Biochemist: The target is a bacterial CBS domain-containing protein, or possibly one domain of it: MQEGPNMKANEIMTKDVLSVDENISVKEAVQIMAKHNVGALIVQTPKPTFGIFTQGDLVARVIAEGKDLEKTKIKDVMTETVQCAQAEDSIDELTKIMYEQNVRYLPVMDGRKLVGIISTTDLFRLTFRAAEGYQEEVI

The starting design is an 89-residue minibinder: MSKLKKLVRLLKRLAKFIKQEFKDAQKNYEIAEEVYQKNSSSSSSGSSGSDSKKSLLLILEILEGNMEKYEKPFDEVLKALKKVLEELE

Structure prediction before any mutation:
Amino acid sequence: MQEGPNMKANEIMTKDVLSVDENISVKEAVQIMAKHNVGALIVQTPKPTFGIFTQGDLVARVIAEGKDLEKTKIKDVMTETVQCAQAEDSIDELTKIMYEQNVRYLPVMDGRKLVGIISTTDLFRLTFRAAEGYQEEVI
Amino acid sequence: MSKLKKLVRLLKRLAKFIKQEFKDAQKNYEIAEEVYQKNSSSSSSGSSGSDSKKSLLLILEILEGNMEKYEKPFDEVLKALKKVLEELE
């Protein structure tokens, strides 16, 4: 039986990963992100790997550079080298990866298969619940 | 003992990370808002409007929502960390 911060990625991840075609425009991506209230999209590519488009990419690579939202395709501004977590990674390991790699979204892999995604806000909520429960047990 | 110390270490790491994330989220919003204001002042919109303005408003909404996602959890984590640290001493 695992305690608080020992929860695993596959226990906390969002399983319904929202993905899009690499050829959609930034405008279309923004509409999808807003509609689904998500800060990142998995991007399907012809390669065996996938990309990710985050709100950080949106600001740094689109907005700050003054790129046209309708004419710019996601493949031109997405993150191509995607840092991923493994299904069995603990909360502590996930937090370390996110901090050290400066990433806010971790796709979760089971072997080579994409099975979910975790955000920093997911980790914050779960860590807070663990701390809250632990304090009630001790106090 | 070691379990409580592990929790403290995790909470400290998360608190530091959340603080940086909140600052970054604020910066991102400010960048997008500046671009939105430039876009608004450089063009007049009719009824068929500028799709660019609608897209920029959606971006501001996304970024504002992201800031809100960090603000409350950050306060809660800090309160929890303070309480746990007081019990360790």

How does it sit?

Structural biologist: Every structure and binding outcome here is an in silico prediction, not a measurement. The binder lays two helices across a largely helical surface. Its Leu14, Phe17, Ile18 and Tyr70 gather around target Phe124, while its Ile31, Val35 and Ile59 cover a second hydrophobic patch around target Val59 and Ile63. Binder Glu21 and Asp24 form salt bridges with target Arg104. Each new design carries substitutions in the reference, meaning the best binder so far.

Biochemist: Does p.Glu76Met leave predicted binding better or worse than the reference?

Structural biologist: Neither; it looks about equal, so we keep glutamate. Both side chains lie against target Phe128 from the second helix. Making this contact more hydrophobic brings no evident gain, and binder Glu87 slips off target Ile139.

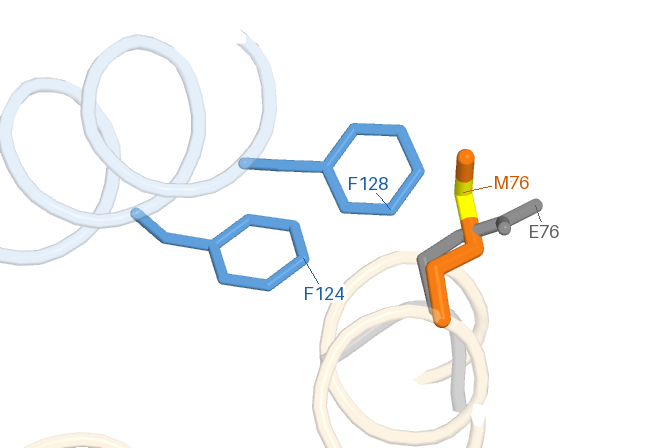
Position 76 in p.Glu76Met beside target Phe124 and Phe128, with the old side chain gray, the new one orange and target residues blue. Each close-up shows one of several predicted models, with close polar atoms joined by dashes; the text follows the consensus of the predictions, so the two can differ.

Biochemist: Is p.Lys16Gln a predicted upgrade?

Structural biologist: No, a sideways move, and it isn't kept. Lysine, on the first helix, hydrogen-bonds to target Tyr99, whereas glutamine finds no lasting partner. That bond seems to contribute little.

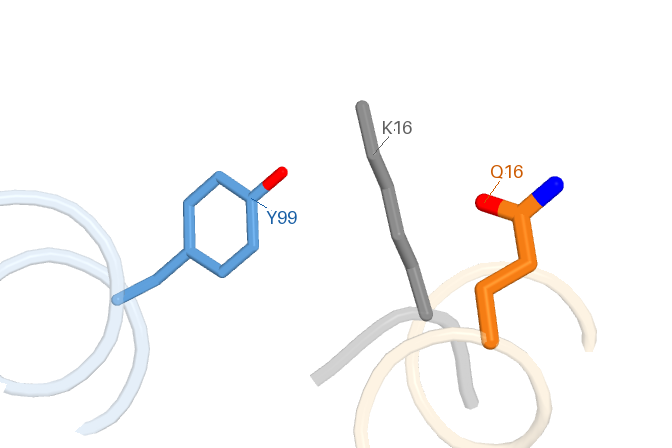
The p.Lys16Gln site with target Tyr99.

Biochemist: Up, down or flat: where do p.Lys16Tyr, p.Ser55Tyr and p.Glu87Tyr together take predicted binding?

Structural biologist: Down, so the reference stands. Originally, Lys16 bonds to target Tyr99, Ser55 grazes target Lys27, Val30 and Leu69, and Glu87 rests on target Ile139. With the tyrosines, the binder cannot be placed reliably, so there are no new contacts to read. A bulky ring might crowd the interface, but no single substitution can be blamed.

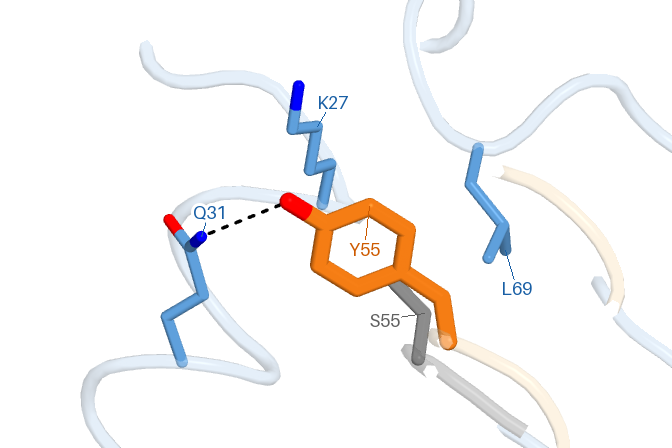
The p.Ser55Tyr site with target Lys27, Gln31 and Leu69.

Biochemist: Does p.Phe17Ile improve modelled binding?

Structural biologist: No; it is neither better nor worse, and phenylalanine stays. From the first helix, its ring reaches target Met98, Tyr99, Thr120 and Phe124, while isoleucine holds only Tyr99. Other contacts shift, including a new salt bridge from binder Arg9 to target Asp92, which may offset the loss.

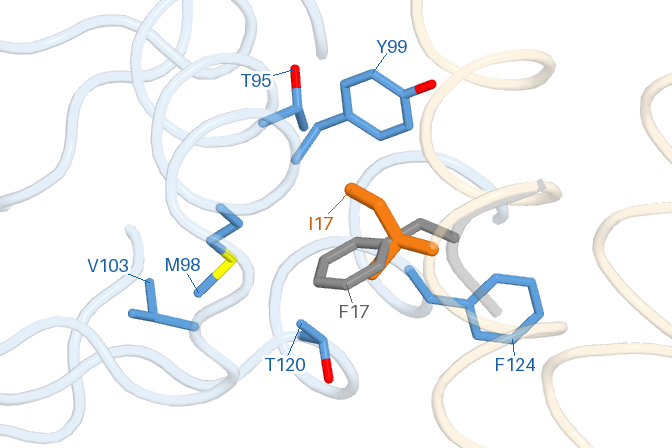
The p.Phe17Ile site with target Met98, Tyr99, Thr120 and Phe124.

Biochemist: Tell me whether p.Pro73Tyr is expected to bind better or worse.

Structural biologist: Better, and it becomes the reference. Proline makes no persistent contact with the target, but tyrosine settles against target Thr121, Phe124 and Phe128. Its ring probably covers aromatic surface that was going unused. Removing proline, which lacks a backbone amide hydrogen, may also steady the second helix.

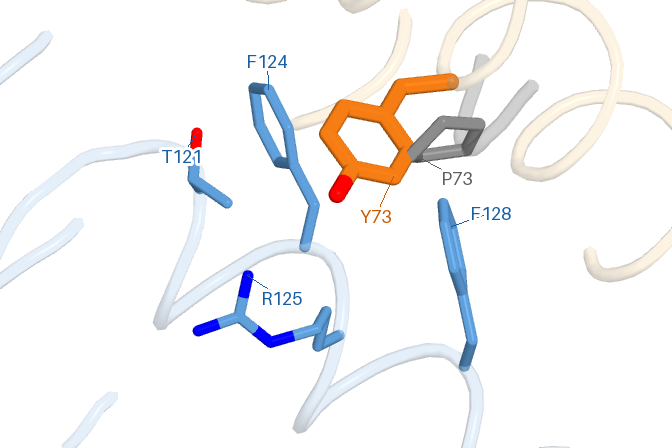
The p.Pro73Tyr site with target Thr121, Phe124, Arg125 and Phe128.

Biochemist: Is p.Glu34Ala an upgrade in the predictions?

Structural biologist: No, it's level with the reference and isn't adopted. Neither residue engages the target from this first-helix position, which fits the lack of effect.

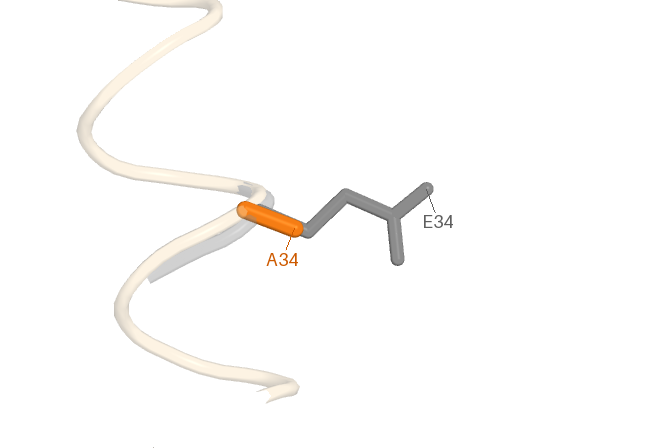
The p.Glu34Ala site, with no target residue near enough to draw.

Biochemist: For p.Val77Ala, is computed binding up, down or flat?

Structural biologist: Flat, so valine remains. Alanine still meets target Phe128, suggesting that a methyl group suffices here. Elsewhere, binder Lys69 and Tyr70 gain contact with target Thr121, while binder Leu7 leaves target Tyr134.

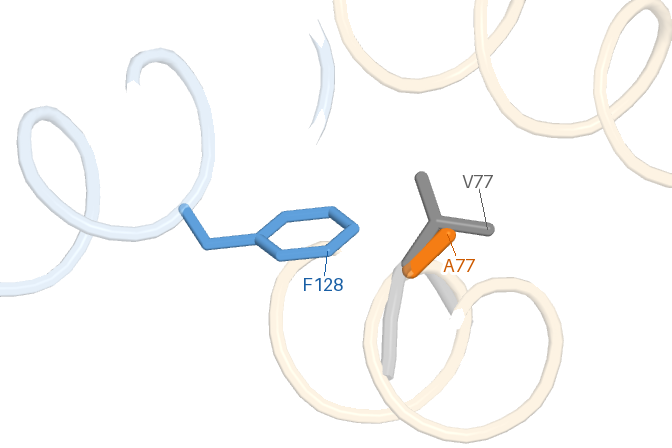
The p.Val77Ala site with target Phe128.

Biochemist: Does p.Ser48Asp represent a predicted improvement?

Structural biologist: No, nor a regression; we keep serine. It only brushes target Glu70 from the second helix, and aspartate loses even that. The like charges may stay apart, but there is little contact to forfeit.

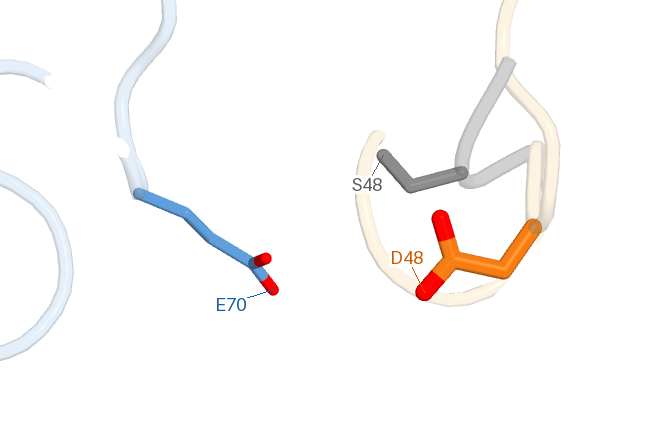
The p.Ser48Asp site with target Glu70.

Biochemist: Is modelled binding better or worse with p.Glu87Asp?

Structural biologist: About equal, and the reference is unchanged. Near the binder's C terminus, glutamate now just skims target Gln135, Val138 and Ile139. The shorter aspartate no longer reaches Ile139, apparently too marginal a contact to matter.

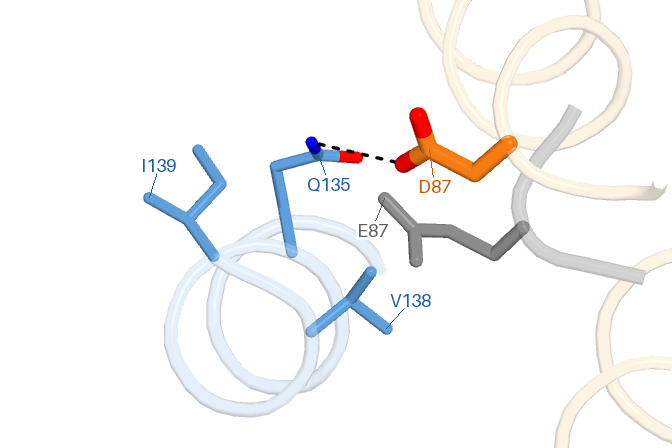
The p.Glu87Asp site with target Gln135, Val138 and Ile139.

Biochemist: Would p.Ser55Thr be a predicted upgrade over the reference?

Structural biologist: Yes, an upgrade, and it carries forward. Serine scarcely reaches target Lys27 and Leu69, whereas threonine nestles against both and against target Val30. The added methyl group plausibly fills a small hydrophobic gap beside the second helix. Tyrosine here was part of a design that fared worse, which is consistent with limited room but doesn't establish it.

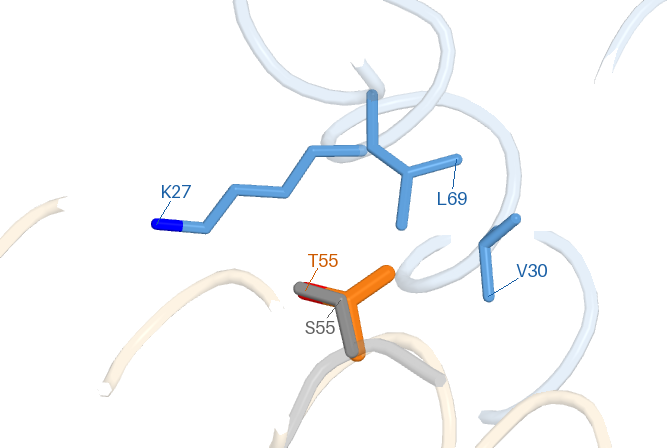
The p.Ser55Thr site with target Lys27, Val30 and Leu69.

Biochemist: Take p.Arg13Tyr, p.Ala32Thr and p.Ile62Met together: is predicted binding up, down or flat?

Structural biologist: Up, and all three enter the reference. Binder Arg13 has a salt bridge to target Asp92 but lies close to the like-charged target Lys96. Tyrosine removes both interactions and only grazes target Thr95, while binder Arg9 takes over the bridge. Thr32 makes fuller contact with target Ile63 than alanine does. At position 62, flexible methionine keeps target Ala34 and trades target Gln55 for Met33. Less repulsion and closer hydrophobic packing could both help, but the credit can't be divided.

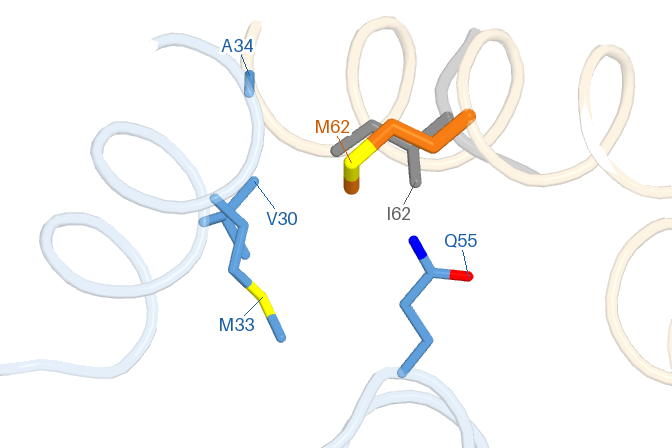
The p.Ile62Met site with target Val30, Met33, Ala34 and Gln55.

Biochemist: Is p.Thr32His an improvement in expected binding?

Structural biologist: No, a regression, so threonine stays. Histidine still touches target Ile63 from the first helix, but binder Ile59 loses its hold on that residue. The bridge from binder Arg9 to target Asp92 also goes, although contacts form elsewhere. My inference is that the larger, polar ring disturbs how the two helices share Ile63.

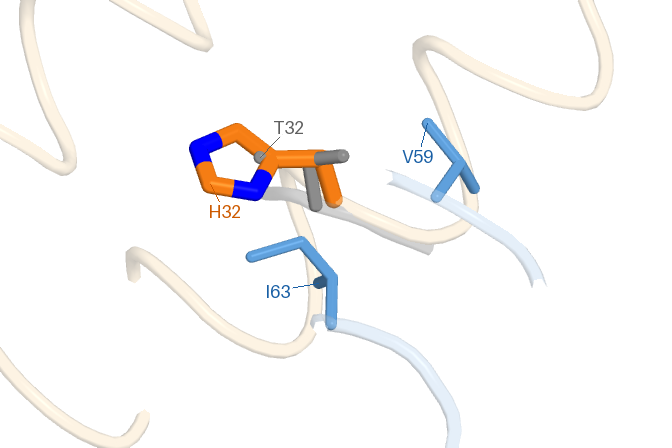
The p.Thr32His site with target Val59 and Ile63.

Biochemist: Do p.Leu14Phe and p.Leu58Ser together leave predicted binding better or worse?

Structural biologist: Neither, and we take neither forward. Phenylalanine keeps leucine's contacts with target Phe124 and Thr127 and adds target Leu123. Serine gives up most of Leu58's hydrophobic contact with target Val30. A gain and a loss may cancel, or both may be unimportant.

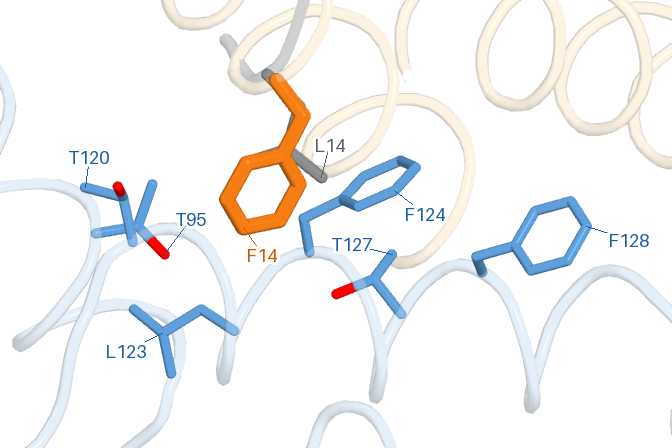
The p.Leu14Phe site with target Leu123, Phe124 and Thr127.

Biochemist: Is p.Ile18Leu a modelled upgrade?

Structural biologist: No, a sideways move, leaving isoleucine in place. Both isomers sit against target Phe124, which appears indifferent to where this side chain branches.

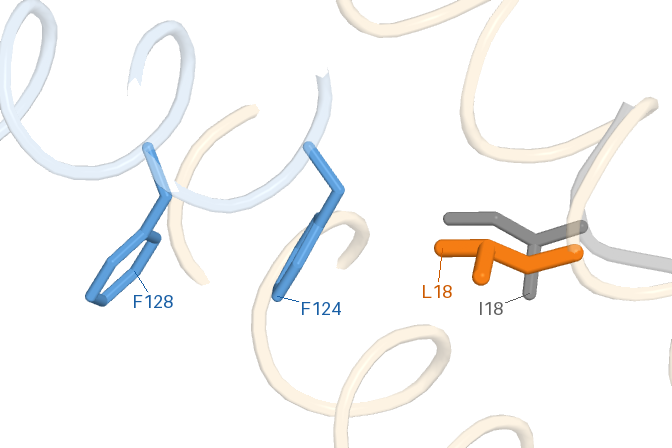
The p.Ile18Leu site with target Phe124 and Phe128.

Biochemist: Up, down or flat for predicted binding with p.Phe17Leu and p.Ile59Val?

Structural biologist: Up, and the pair joins the reference. Leucine retains target Met98, Tyr99 and Phe124, giving up Thr120, so it preserves more of phenylalanine's contacts than isoleucine did in an earlier design. Valine, on the second helix, meets target Val30, Leu58 and Ile63 just as Ile59 does. Smaller side chains may let the helices seat more comfortably, but the contacts don't explain the gain, and neither substitution is tested alone.

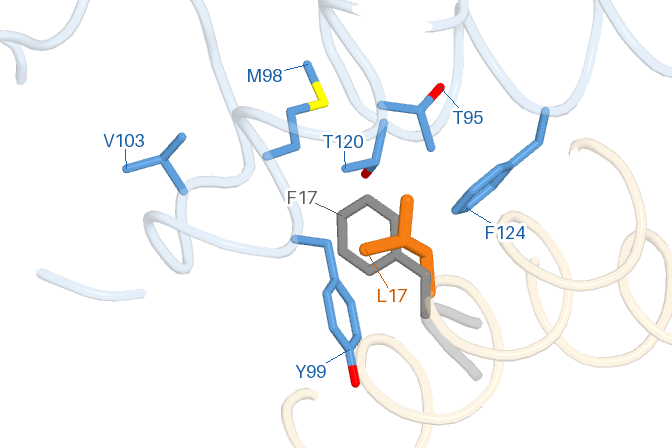
The p.Phe17Leu site with target Met98, Tyr99, Thr120 and Phe124.

Biochemist: Does p.Ser52Asn bring a computed improvement in binding?

Structural biologist: No, it comes out about the same, so serine is retained. Serine brushes Leu69 in a target loop, and asparagine extends just as lightly to neighbouring Glu70. Both seem too peripheral to count.

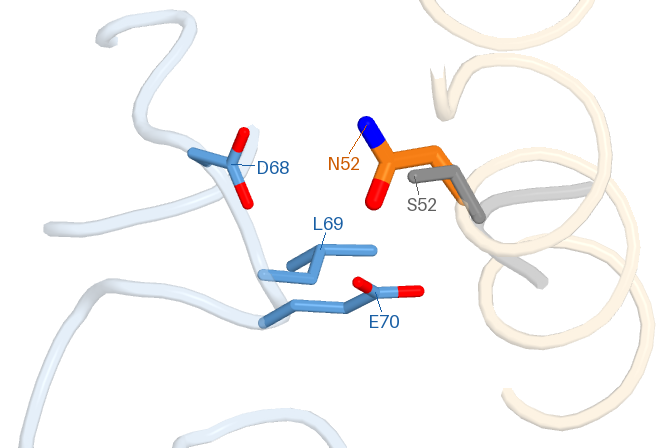
The p.Ser52Asn site with target Asp68, Leu69 and Glu70.

Biochemist: Tell me whether p.Leu10Asn makes expected binding better or worse.

Structural biologist: Neither, and leucine stays. It lies among target Pro5, Ile91, Thr95 and Thr127. Asparagine keeps only Thr95 but hydrogen-bonds to target Asp92, so a polar interaction may be compensating for lost hydrophobic contact.

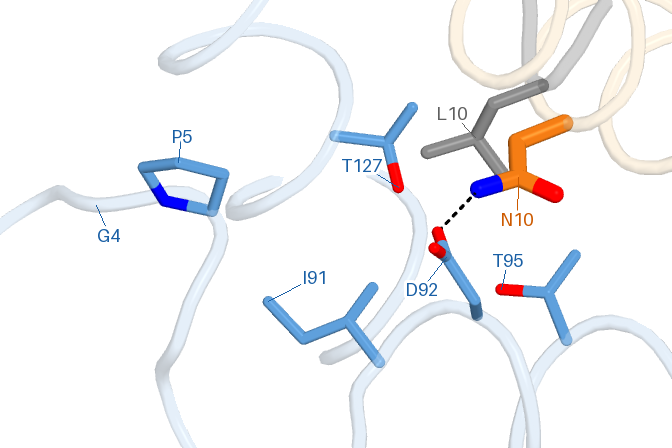
The p.Leu10Asn site with target Pro5, Ile91, Asp92, Thr95 and Thr127.

Biochemist: Is p.Leu4Ala a predicted upgrade?

Structural biologist: No, it's a sideways move and isn't kept. Near the binder's N terminus, alanine touches target Tyr134 as leucine does. Binder Lys3 loses its salt bridge to target Glu3 without evident cost.

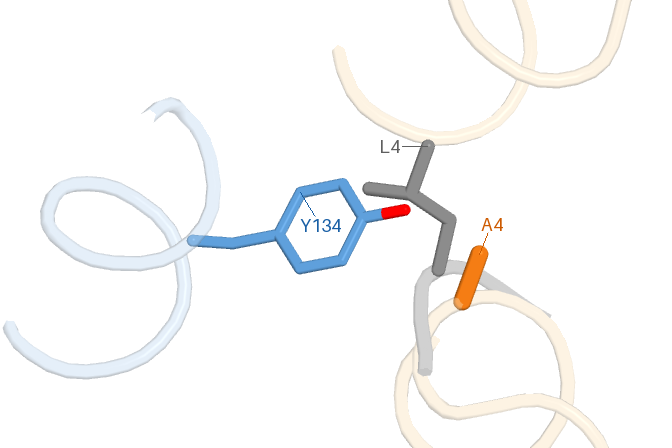
The p.Leu4Ala site with target Tyr134.

Biochemist: Which design comes out best overall?

Structural biologist: The one carrying p.Arg13Tyr, p.Phe17Leu, p.Ala32Thr, p.Ser55Thr, p.Ile59Val, p.Ile62Met and p.Pro73Tyr. It is predicted to bind far better than the start, with a confidently modelled interface: MSKLKKLVRLLKYLAKLIKQEFKDAQKNYEITEEVYQKNSSSSSSGSSGSDSKKTLLLVLEMLEGNMEKYEKYFDEVLKALKKVLEELE

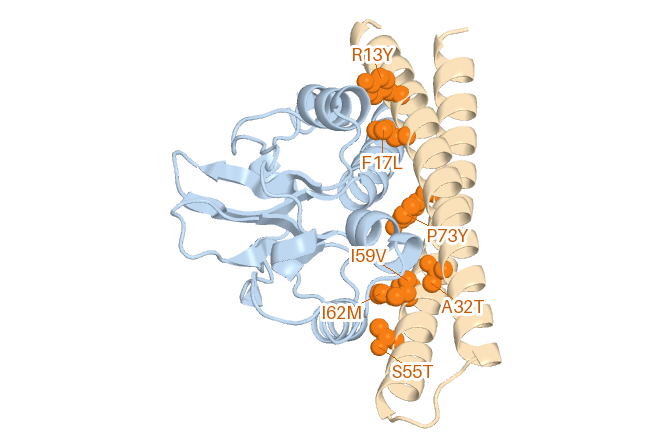
The final complex, with the target pale blue, the binder pale orange and side chains that differ from the start as orange spheres.

Biochemist: So what does this target want from a binder?

Structural biologist: The predictions favor close coverage of two hydrophobic patches. Around target Phe124, they favor nonpolar side chains at binder positions 14, 17 and 18, and an aromatic ring at 73. Binder Tyr13 ends up alongside, against target Thr95, Lys96 and Tyr99. Around target Val30 and Ile63, they favor compact residues, with threonine at binder positions 32 and 55 and valine at 59, plus methionine at 62 reaching target Met33. Of all these, only Tyr73 and Thr55 show a predicted gain on their own.

Binder Glu21 and Asp24 pair with target Arg104, and binder Asn66 hydrogen-bonds to target Gln55, though none is ever varied. The substitutions at peripheral binder positions 4, 34, 48 and 52 make little difference. The things to avoid, on these predictions, are histidine at 32 and the combination of tyrosines at 16, 55 and 87.